A tyrosine, set among lysines and hydrophobic side chains on a row of β-strands, marked the site on a *Sulfurovum* leucine-rich repeat-containing protein against which a nanobody was designed. All structures and binding effects described here were computed rather than measured.

Target sequence: MHKQALEKIALCKKKKLTYLDLSGLGLTEVPSELAALIWLETLSLSDNHISDITPLSSLKKLHKLSLSHNRISDLSPLSSHAKMKFLFIQENHITNITPLHHLTALKKVVAHNNHIQDVTSLTSQQNLVYLDLKDNPIQDVNILNTFSNLLVIKI

Starting nanobody: EVQLVESGGGLVQPGGSLRLSCAASDYTQNLNDVGWYRQAPGKGREFVAAIIDAFDTFYADSVKGRFTISRDNSKNTVYLQMNSLRAEDTAVYYCAARLPNSLNQLYWGQGTQVTVSS

In silico complex, binder last:
Amino acid sequence: MHKQALEKIALCKKKKLTYLDLSGLGLTEVPSELAALIWLETLSLSDNHISDITPLSSLKKLHKLSLSHNRISDLSPLSSHAKMKFLFIQENHITNITPLHHLTALKKVVAHNNHIQDVTSLTSQQNLVYLDLKDNPIQDVNILNTFSNLLVIKI
Amino acid sequence: EVQLVESGGGLVQPGGSLRLSCAASDYTQNLNDVGWYRQAPGKGREFVAAIIDAFDTFYADSVKGRFTISRDNSKNTVYLQMNSLRAEDTAVYYCAARLPNSLNQLYWGQGTQVTVSS
């Protein structure tokens, strides 16, 4: 599984691909070699057993990222990914989404099946039109009325 | 002031088709993020379909496989193609859009009636 991920990373690096799919490889950690792929625009790490996403902090060109179905709780490595438009973080152990506060390019966030209670960090996102928060213990559902620019909201 | 204008509604028999259009009155406003909603008499407004970033599409379960949302970049118009229409699809259909110069709010059209009746 880890060897297969390294082979995909090496090919991505050799050909300078902007898309990389490392989903479903049984990964328990993000390979450190991934941090060198600073040109990446689309990355999937879905369906693994990852908890530490620190190696992603260097991937500042990401505009689409899937981390779904992992063991992630700390989103702080994503706090400066200013180009992020599509973020899939569903089915993790996330409680705190304040790292997303400055990601003003976000248009779609899928975050169902986590432990999120407070979504105030997203209320001023001018580009956000799709938000899926189903199966989270949202503390104040009345805050959702402040998302007047969403085309799609799931709670 | 920008207005959204729906068109293409009407009376159709069950199993028939209609194509709804949504356009902005100010053609300089790009319709990249658009949703379609419907409201039947005595019911709340419900989501039907959306197109996001001009290409990413979403559908309510009740319309999947029957309705298709699309955008024509050359005409800056969003369409809702409605096939295999059923009596339960009878409603006023509204488009809503996030516009580039908006004050962080959706703009809504006035609606177009769709009636499915034998």
């Amino acid at each position: 599984m880890h060897k297969q991920a390294l082979e995909k990373i090496a090919l991505c690096k050799k050909k300078k691909l902007t898309y990389l799919d490392l989903s479903g490889l049984g990964l328990t950690e993000v390979p450190s070699e991934l941090a060198a792929l600073i040109w990446l625009e689309t990355l999937s790490l879905s369906d693994n057993h990852i908890s530490d996403i620190t190696p992603l902090s260097s991937l500042k060109k990401l505009h689409k990222l899937s981390l779904s179905h992992n063991r992630i709780s700390d989103l702080s490595p994503l706090s400066s990914h200013a180009k992020m438009k599509f973020l899939f973080i569903q089915e993790n152990h996330i409680t705190n989404i304040t790292p997303l506060h400055h990601l003003t390019a976000l248009k779609k966030v899928v975050a169902h099946n986590n432990h999120i209670q407070d979504v105030t960090s997203l209320t001023s996102q001018q580009n956000l039109v799709y938000l899926d928060l189903k199966d989270n213990p949202i503390q104040d559902v009345n805050i959702l009325n402040t998302f007047s620019n969403l085309l799609v909201i799931k709670i | 002031e920008v207005q959204l204008v729906e068109s293409g509604g009407g009376l159709v028999q069950p199993g028939g088709s209609l194509r709804l259009s949504c356009a902005a009155s100010d053609y300089t406003q790009n319709l990249n993020d658009v949703g379609w909603y419907r409201q039947a008499p005595g019911k709340g407004r419900e989501f039907v379909a959306a197109i996001i970033d001009a290409f990413d599409t979403f559908y309510a379960d009740s319309v999947k496989g029957r309705f298709t949302i699309s955008r024509d970049n050359s005409k800056n118009t969003v369409y809702l193609q409605m096939n295999s229409l059923r009596a339960e699809d009878t409603a006023v259909y509204y488009c809503a859009a996030r516009l580039p110069n908006s004050l962080n709010q959706l703009y809504w059209g006035q609606g177009t009636q769709v009636t499915v009746s034998s």

Residues were numbered sequentially along each chain, not by an antibody scheme. In the starting model, the nanobody's CDR2 lay against that tyrosine, Tyr130, and the target's Lys85, Phe86, Lys107 and Lys108, while CDR3 met the target around Gln126 and Asn149. Each candidate was made from, and compared with, the best design so far, termed the parent.

The first candidate, Asp56Pro, replaced a CDR2 aspartate that only grazed the target's Lys108. It was predicted to bind far worse and could not be placed reliably on the target. Proline may have distorted the loop, since so slight a contact hardly explained the loss.

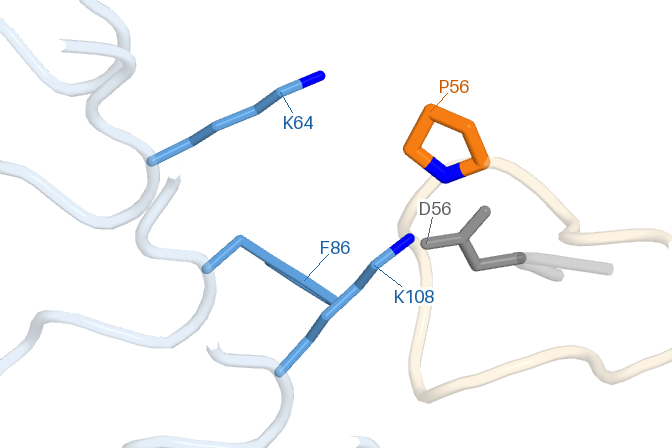
Asp56Pro near target Lys64, Phe86 and Lys108, with the old side chain gray, the new one orange and target residues blue. Each close-up shows one of several predicted models, with close polar atoms joined by dashes; the discussion ignores those that don't recur across predictions.

Asp56His put an imidazole at the same lightly engaged position. The mutation was computed to be unfavorable, again leaving the binding mode uncertain. A negative charge near the target's lysines may have mattered even without close contact.

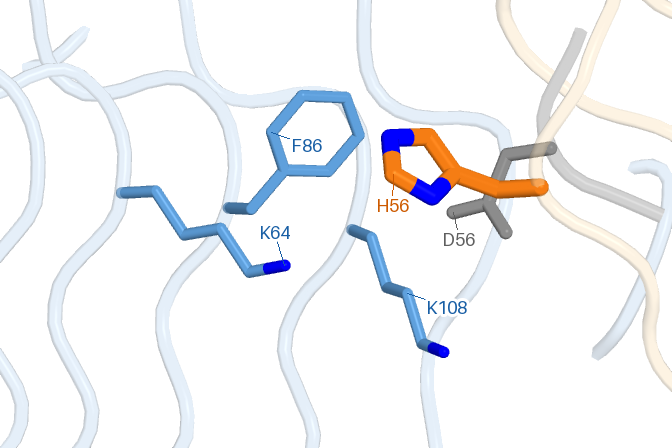
Asp56His beside target Lys64, Phe86 and Lys108.

In CDR3, Arg98Ala removed a side chain that hydrogen-bonded to the backbone of target Gln126 and lay against Gln126, Val129 and Asn149. The modelled interface improved, and this candidate became the parent. Alanine merely brushed Val129 and Asn149, so its own contacts did not explain the gain; the nanobody may have settled differently.

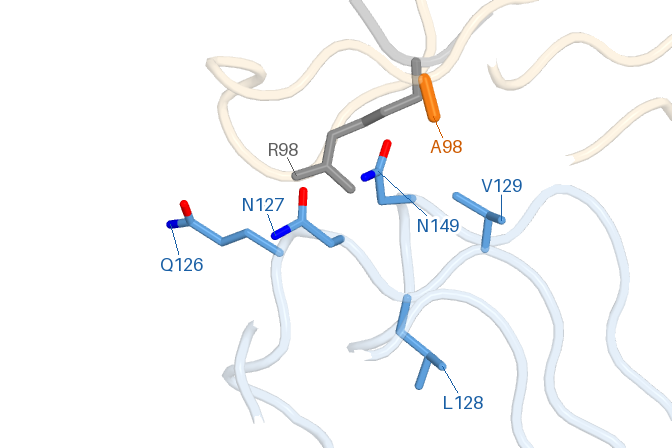
Arg98Ala with target Gln126, Val129 and Asn149.

Asp53Trp altered a CDR2 residue that formed salt bridges with target Lys85 and Lys107 and rested on Phe86. It was expected to reduce affinity sharply, and no dependable complex emerged. The bulky, neutral indole probably could not replace a carboxylate shared by two lysines.

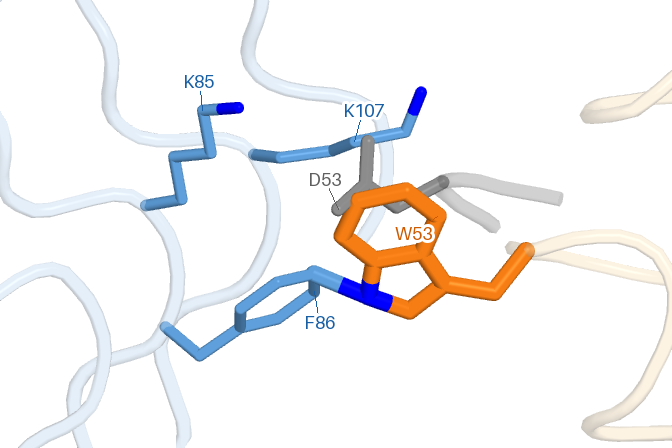
Asp53Trp among target Lys85, Phe86 and Lys107.

Asp56Val changed an aspartate that, in the current parent, touched target Phe86 and formed a salt bridge with Lys108. The modelled interface deteriorated greatly. Valine kept the Phe86 contact but lost the bridge, a likely cause, while the nanobody's Asp33 and Phe55 parted from target Val129 and Phe86, respectively.

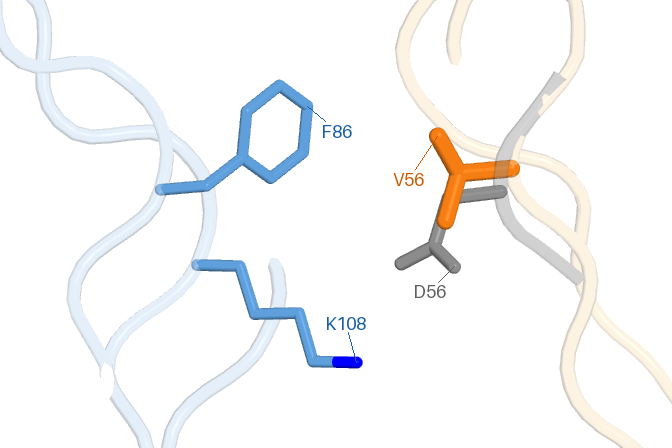
Asp56Val next to target Phe86 and Lys108.

Val34Tyr/Asn104Tyr/Leu106His spanned CDR1 and CDR3. Val34 had skimmed target Leu151, Asn104 had made a backbone hydrogen bond to Ser148, and Leu106 had leaned on Asn149 and Leu151. The candidate was predicted to bind much worse and had no well-defined placement. Three new rings may have crowded the interface, although none could be blamed individually.

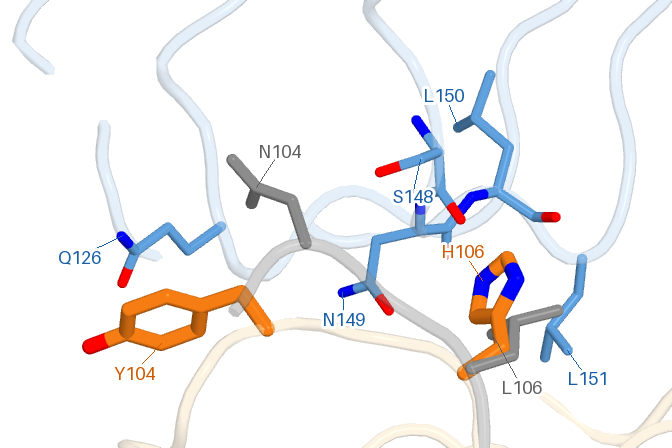
Leu106His and Asn104Tyr, laid onto the parent's pose, with target Ser148, Asn149 and Leu151.

Ala98Val enlarged the alanine lying just within reach of target Val129 and Asn149. It was computed to be strongly unfavorable. Valine packed against Val129, and the nanobody's Gln105 gained a backbone hydrogen bond to Asn149, but its Phe55 left target Phe86. These modest shifts did not readily explain so large an effect.

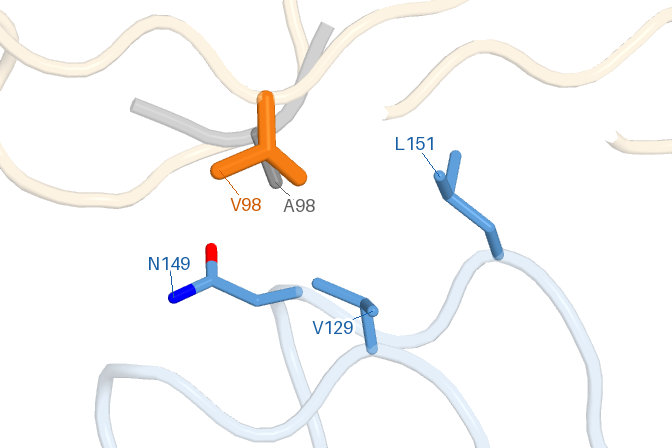
Ala98Val facing target Val129, Asn149 and Leu151.

Ile52Thr introduced a smaller, polar side chain where CDR2 covered the target's Phe86, Val129 and Tyr130. Predicted binding was far worse, with no trustworthy arrangement of the two chains. This hydrophobic patch probably needed the nonpolar bulk of isoleucine.

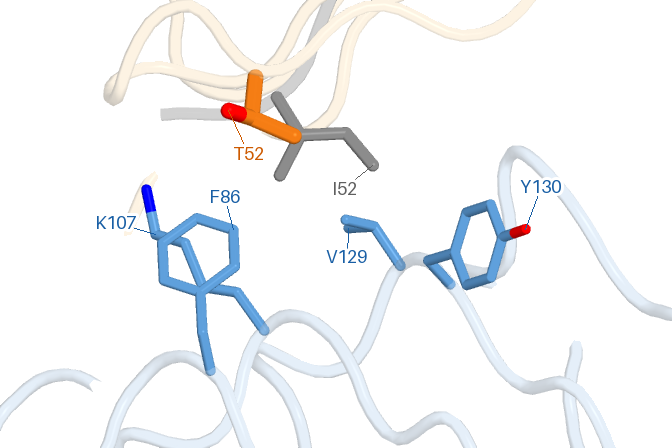
Ile52Thr, superimposed on the parent's pose, with target Phe86, Val129 and Tyr130.

Phe58Asp exchanged a CDR2 ring lying on target Tyr130, Val152 and Lys154 for a short acid. The mutation was expected to enhance affinity and was carried forward. Aspartate stayed against Tyr130, hydrogen-bonded to it and formed a salt bridge with Lys154, while the nanobody's Gln105 gained a backbone hydrogen bond to target Asn149. Pairing with the hydroxyl and amine apparently suited this spot better than covering it with a ring.

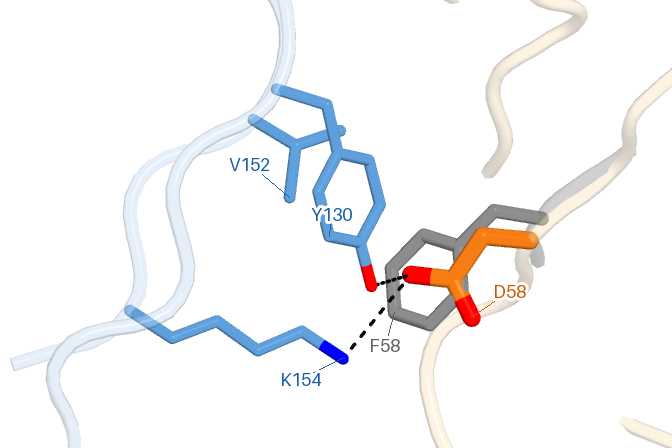
Phe58Asp with target Tyr130, Val152 and Lys154.

Asp56Glu lengthened the acid that contacted target Phe86 and Lys108. The candidate was predicted to bind worse. Yet glutamate kept both interactions and added a salt bridge to target Lys64, and the nanobody's Ile52 gained contact with Tyr130. The contacts did not account for the decline; the longer side chain may have fitted less comfortably.

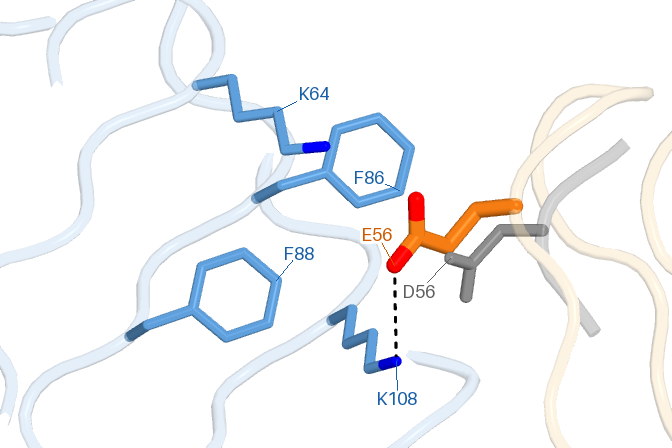
Asp56Glu amid target Lys64, Phe86, Phe88 and Lys108.

Ala98Arg/Asn104Arg/Leu106Val reworked CDR3, where Ala98 grazed target Val129 and Asn149, Asn104 made its backbone bond to Ser148, and Leu106 touched Asn149 and Leu151. The combination was computed to be favorable and became the parent. Arg98 now hydrogen-bonded to the backbone of Gln126, Leu128 and Asn149 and rested on Val129. Arg104 bonded to the backbone of Thr123 and Gln125 while lying along Ser124 and Gln126, and Val106 preserved the leucine's contacts. Elsewhere in the nanobody, Ile52 gained packing against target Tyr130 and Gln105 lost its bond to Asn149.

Guanidinium groups can donate hydrogen bonds to several carbonyls at once, which plausibly suited these target loops. No single mutation could be credited, but since removing Arg98 had earlier helped, its value seemed to depend on its surroundings.

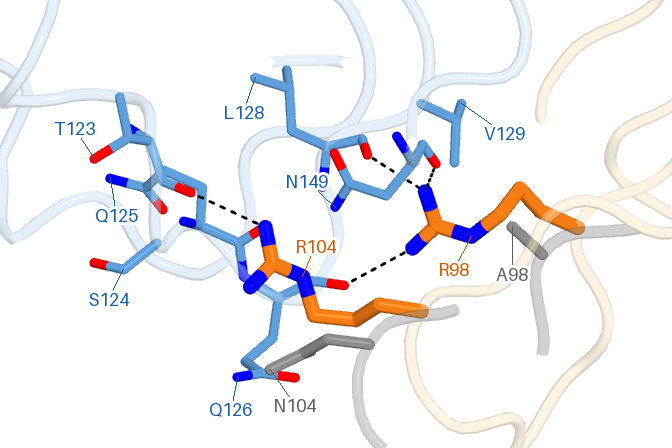
Asn104Arg and Ala98Arg with target Thr123, Gln125, Gln126, Leu128 and Asn149.

Ala54Asn modified a CDR2 position with no persistent target contact. Predicted affinity was essentially unchanged, and the parent was retained. Asparagine likewise found no lasting partner, the probable reason for its neutrality.

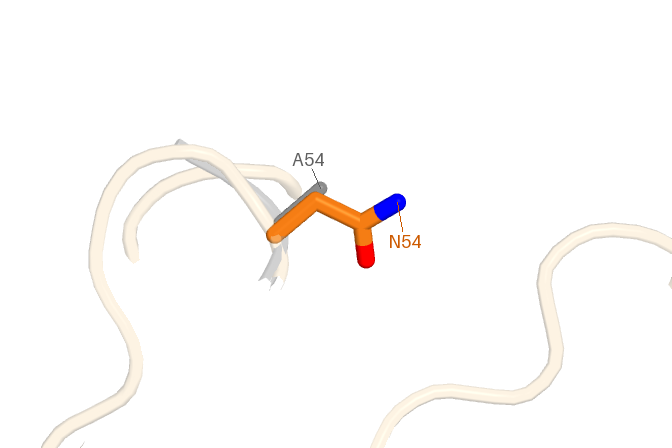
Ala54Asn, with no target residue near enough to be drawn.

Ile52His/Asp53Tyr/Asp58Glu replaced the isoleucine on the target's hydrophobic patch, the aspartate bridging Lys85 and Lys107, and the aspartate engaging Tyr130 and Lys154. The modelled interface deteriorated severely, leaving no credible docking. This agreed with the earlier losses at positions 52 and 53, although each mutation's share remained unknown.

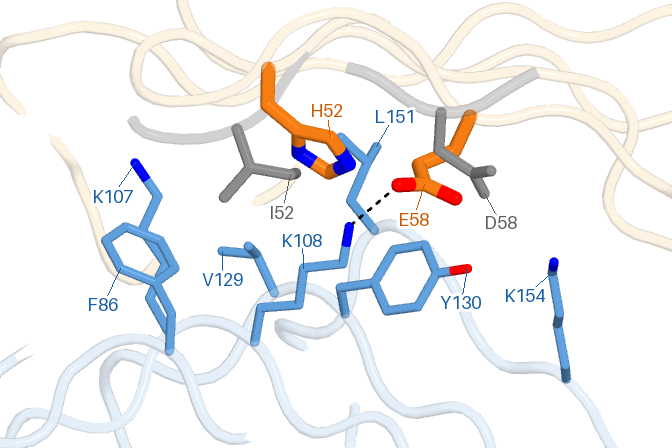
Ile52His and Asp58Glu near target Phe86, Val129, Tyr130 and Lys154.

Asp56Trp put a large aromatic group in place of the acid that touched target Phe86 and paired with Lys108. It was expected to reduce affinity. Tryptophan spread over Lys64, Phe86 and Phe88, but the salt bridge vanished and the nanobody's Ile52 lost Phe86. Broader packing apparently did not compensate.

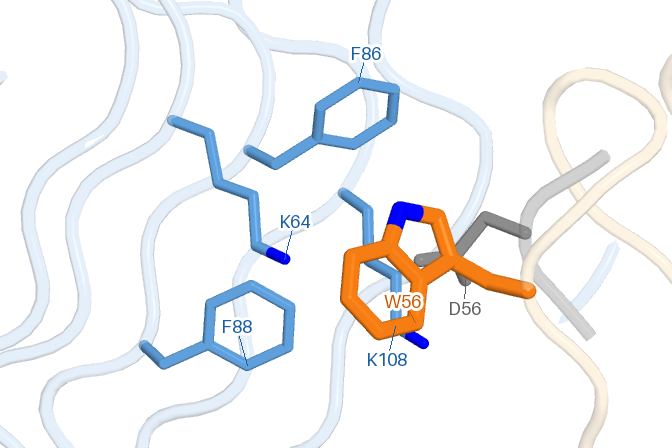
Asp56Trp against target Lys64, Phe86, Phe88 and Lys108.

Val34Thr/Arg98Lys/Arg104Lys changed the valine bordering target Leu151 and both arginines that bonded to the target backbone. The candidate was predicted to bind worse. Thr34 remained marginal; Lys98 touched Val129, Asn149 and Leu151 but hydrogen-bonded only to Asn149; and Lys104 scarcely reached Ser148 and Asn149. Because charge was conserved, the lost backbone bonds were the likeliest cause, though the mutations were not separated.

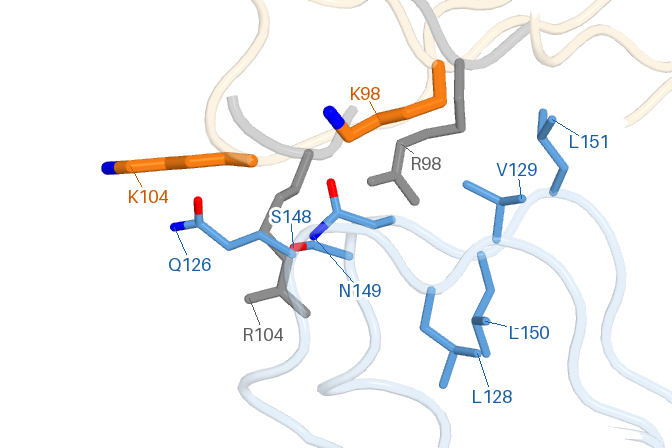
Arg98Lys and Arg104Lys with target Gln126, Val129, Ser148 and Asn149.

Asp56Ile substituted a branched hydrocarbon for the aspartate beside target Phe86 and Lys108. The mutation was computed to be unfavorable. Isoleucine retained only the Phe86 contact, which the nanobody's Ile52 lost. As with valine, nonpolar packing seemed a poor substitute for the short acid.

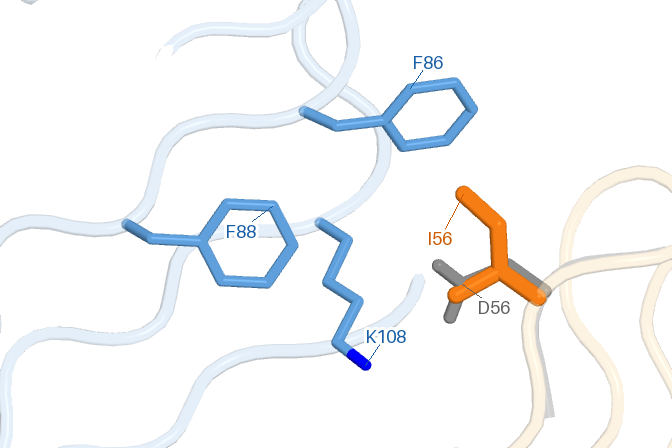
Asp56Ile alongside target Phe86, Phe88 and Lys108.

The best design overall was therefore the Ala98Arg/Asn104Arg/Leu106Val candidate. With Arg98 restored, it differed from the start by Phe58Asp/Asn104Arg/Leu106Val. It was predicted to bind far better than the starting nanobody, and its interface was modelled with confidence.

Final nanobody: EVQLVESGGGLVQPGGSLRLSCAASDYTQNLNDVGWYRQAPGKGREFVAAIIDAFDTDYADSVKGRFTISRDNSKNTVYLQMNSLRAEDTAVYYCAARLPNSLRQVYWGQGTQVTVSS

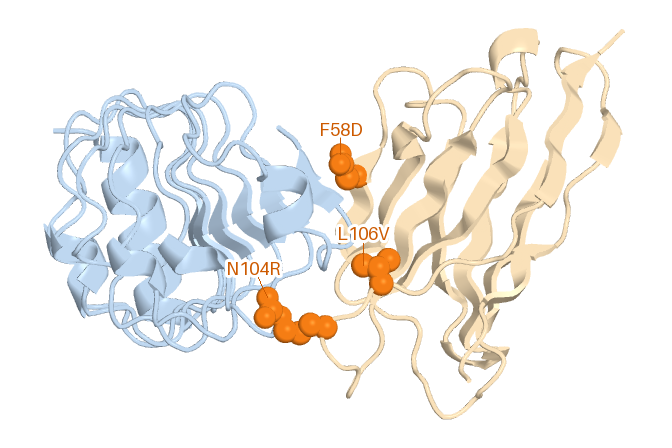
The final complex, with the target pale blue, the nanobody pale orange and side chains that differ from the start as orange spheres.

Taken together, the predictions favored a hydrophobic Ile52 on the target's Phe86, Val129 and Tyr130, surrounded by short acids paired with target lysines: Asp53 with Lys85 and Lys107, Asp56 with Lys108, and Asp58 with Lys154. In CDR3 they favored arginines together at 98 and 104, bonding to the target backbone, with an aliphatic residue at 106 against Leu151. The nanobody's Asp33, Tyr37 and Phe47 also made contacts but were never varied, while position 54 tolerated asparagine. The models argued against every replacement tried for Asp56, even glutamate, and against a polar residue at 52, an aromatic one at 53 or valine at 98. They also disfavored the combinations that placed rings at 34, 104 and 106 or exchanged the paired arginines for lysines.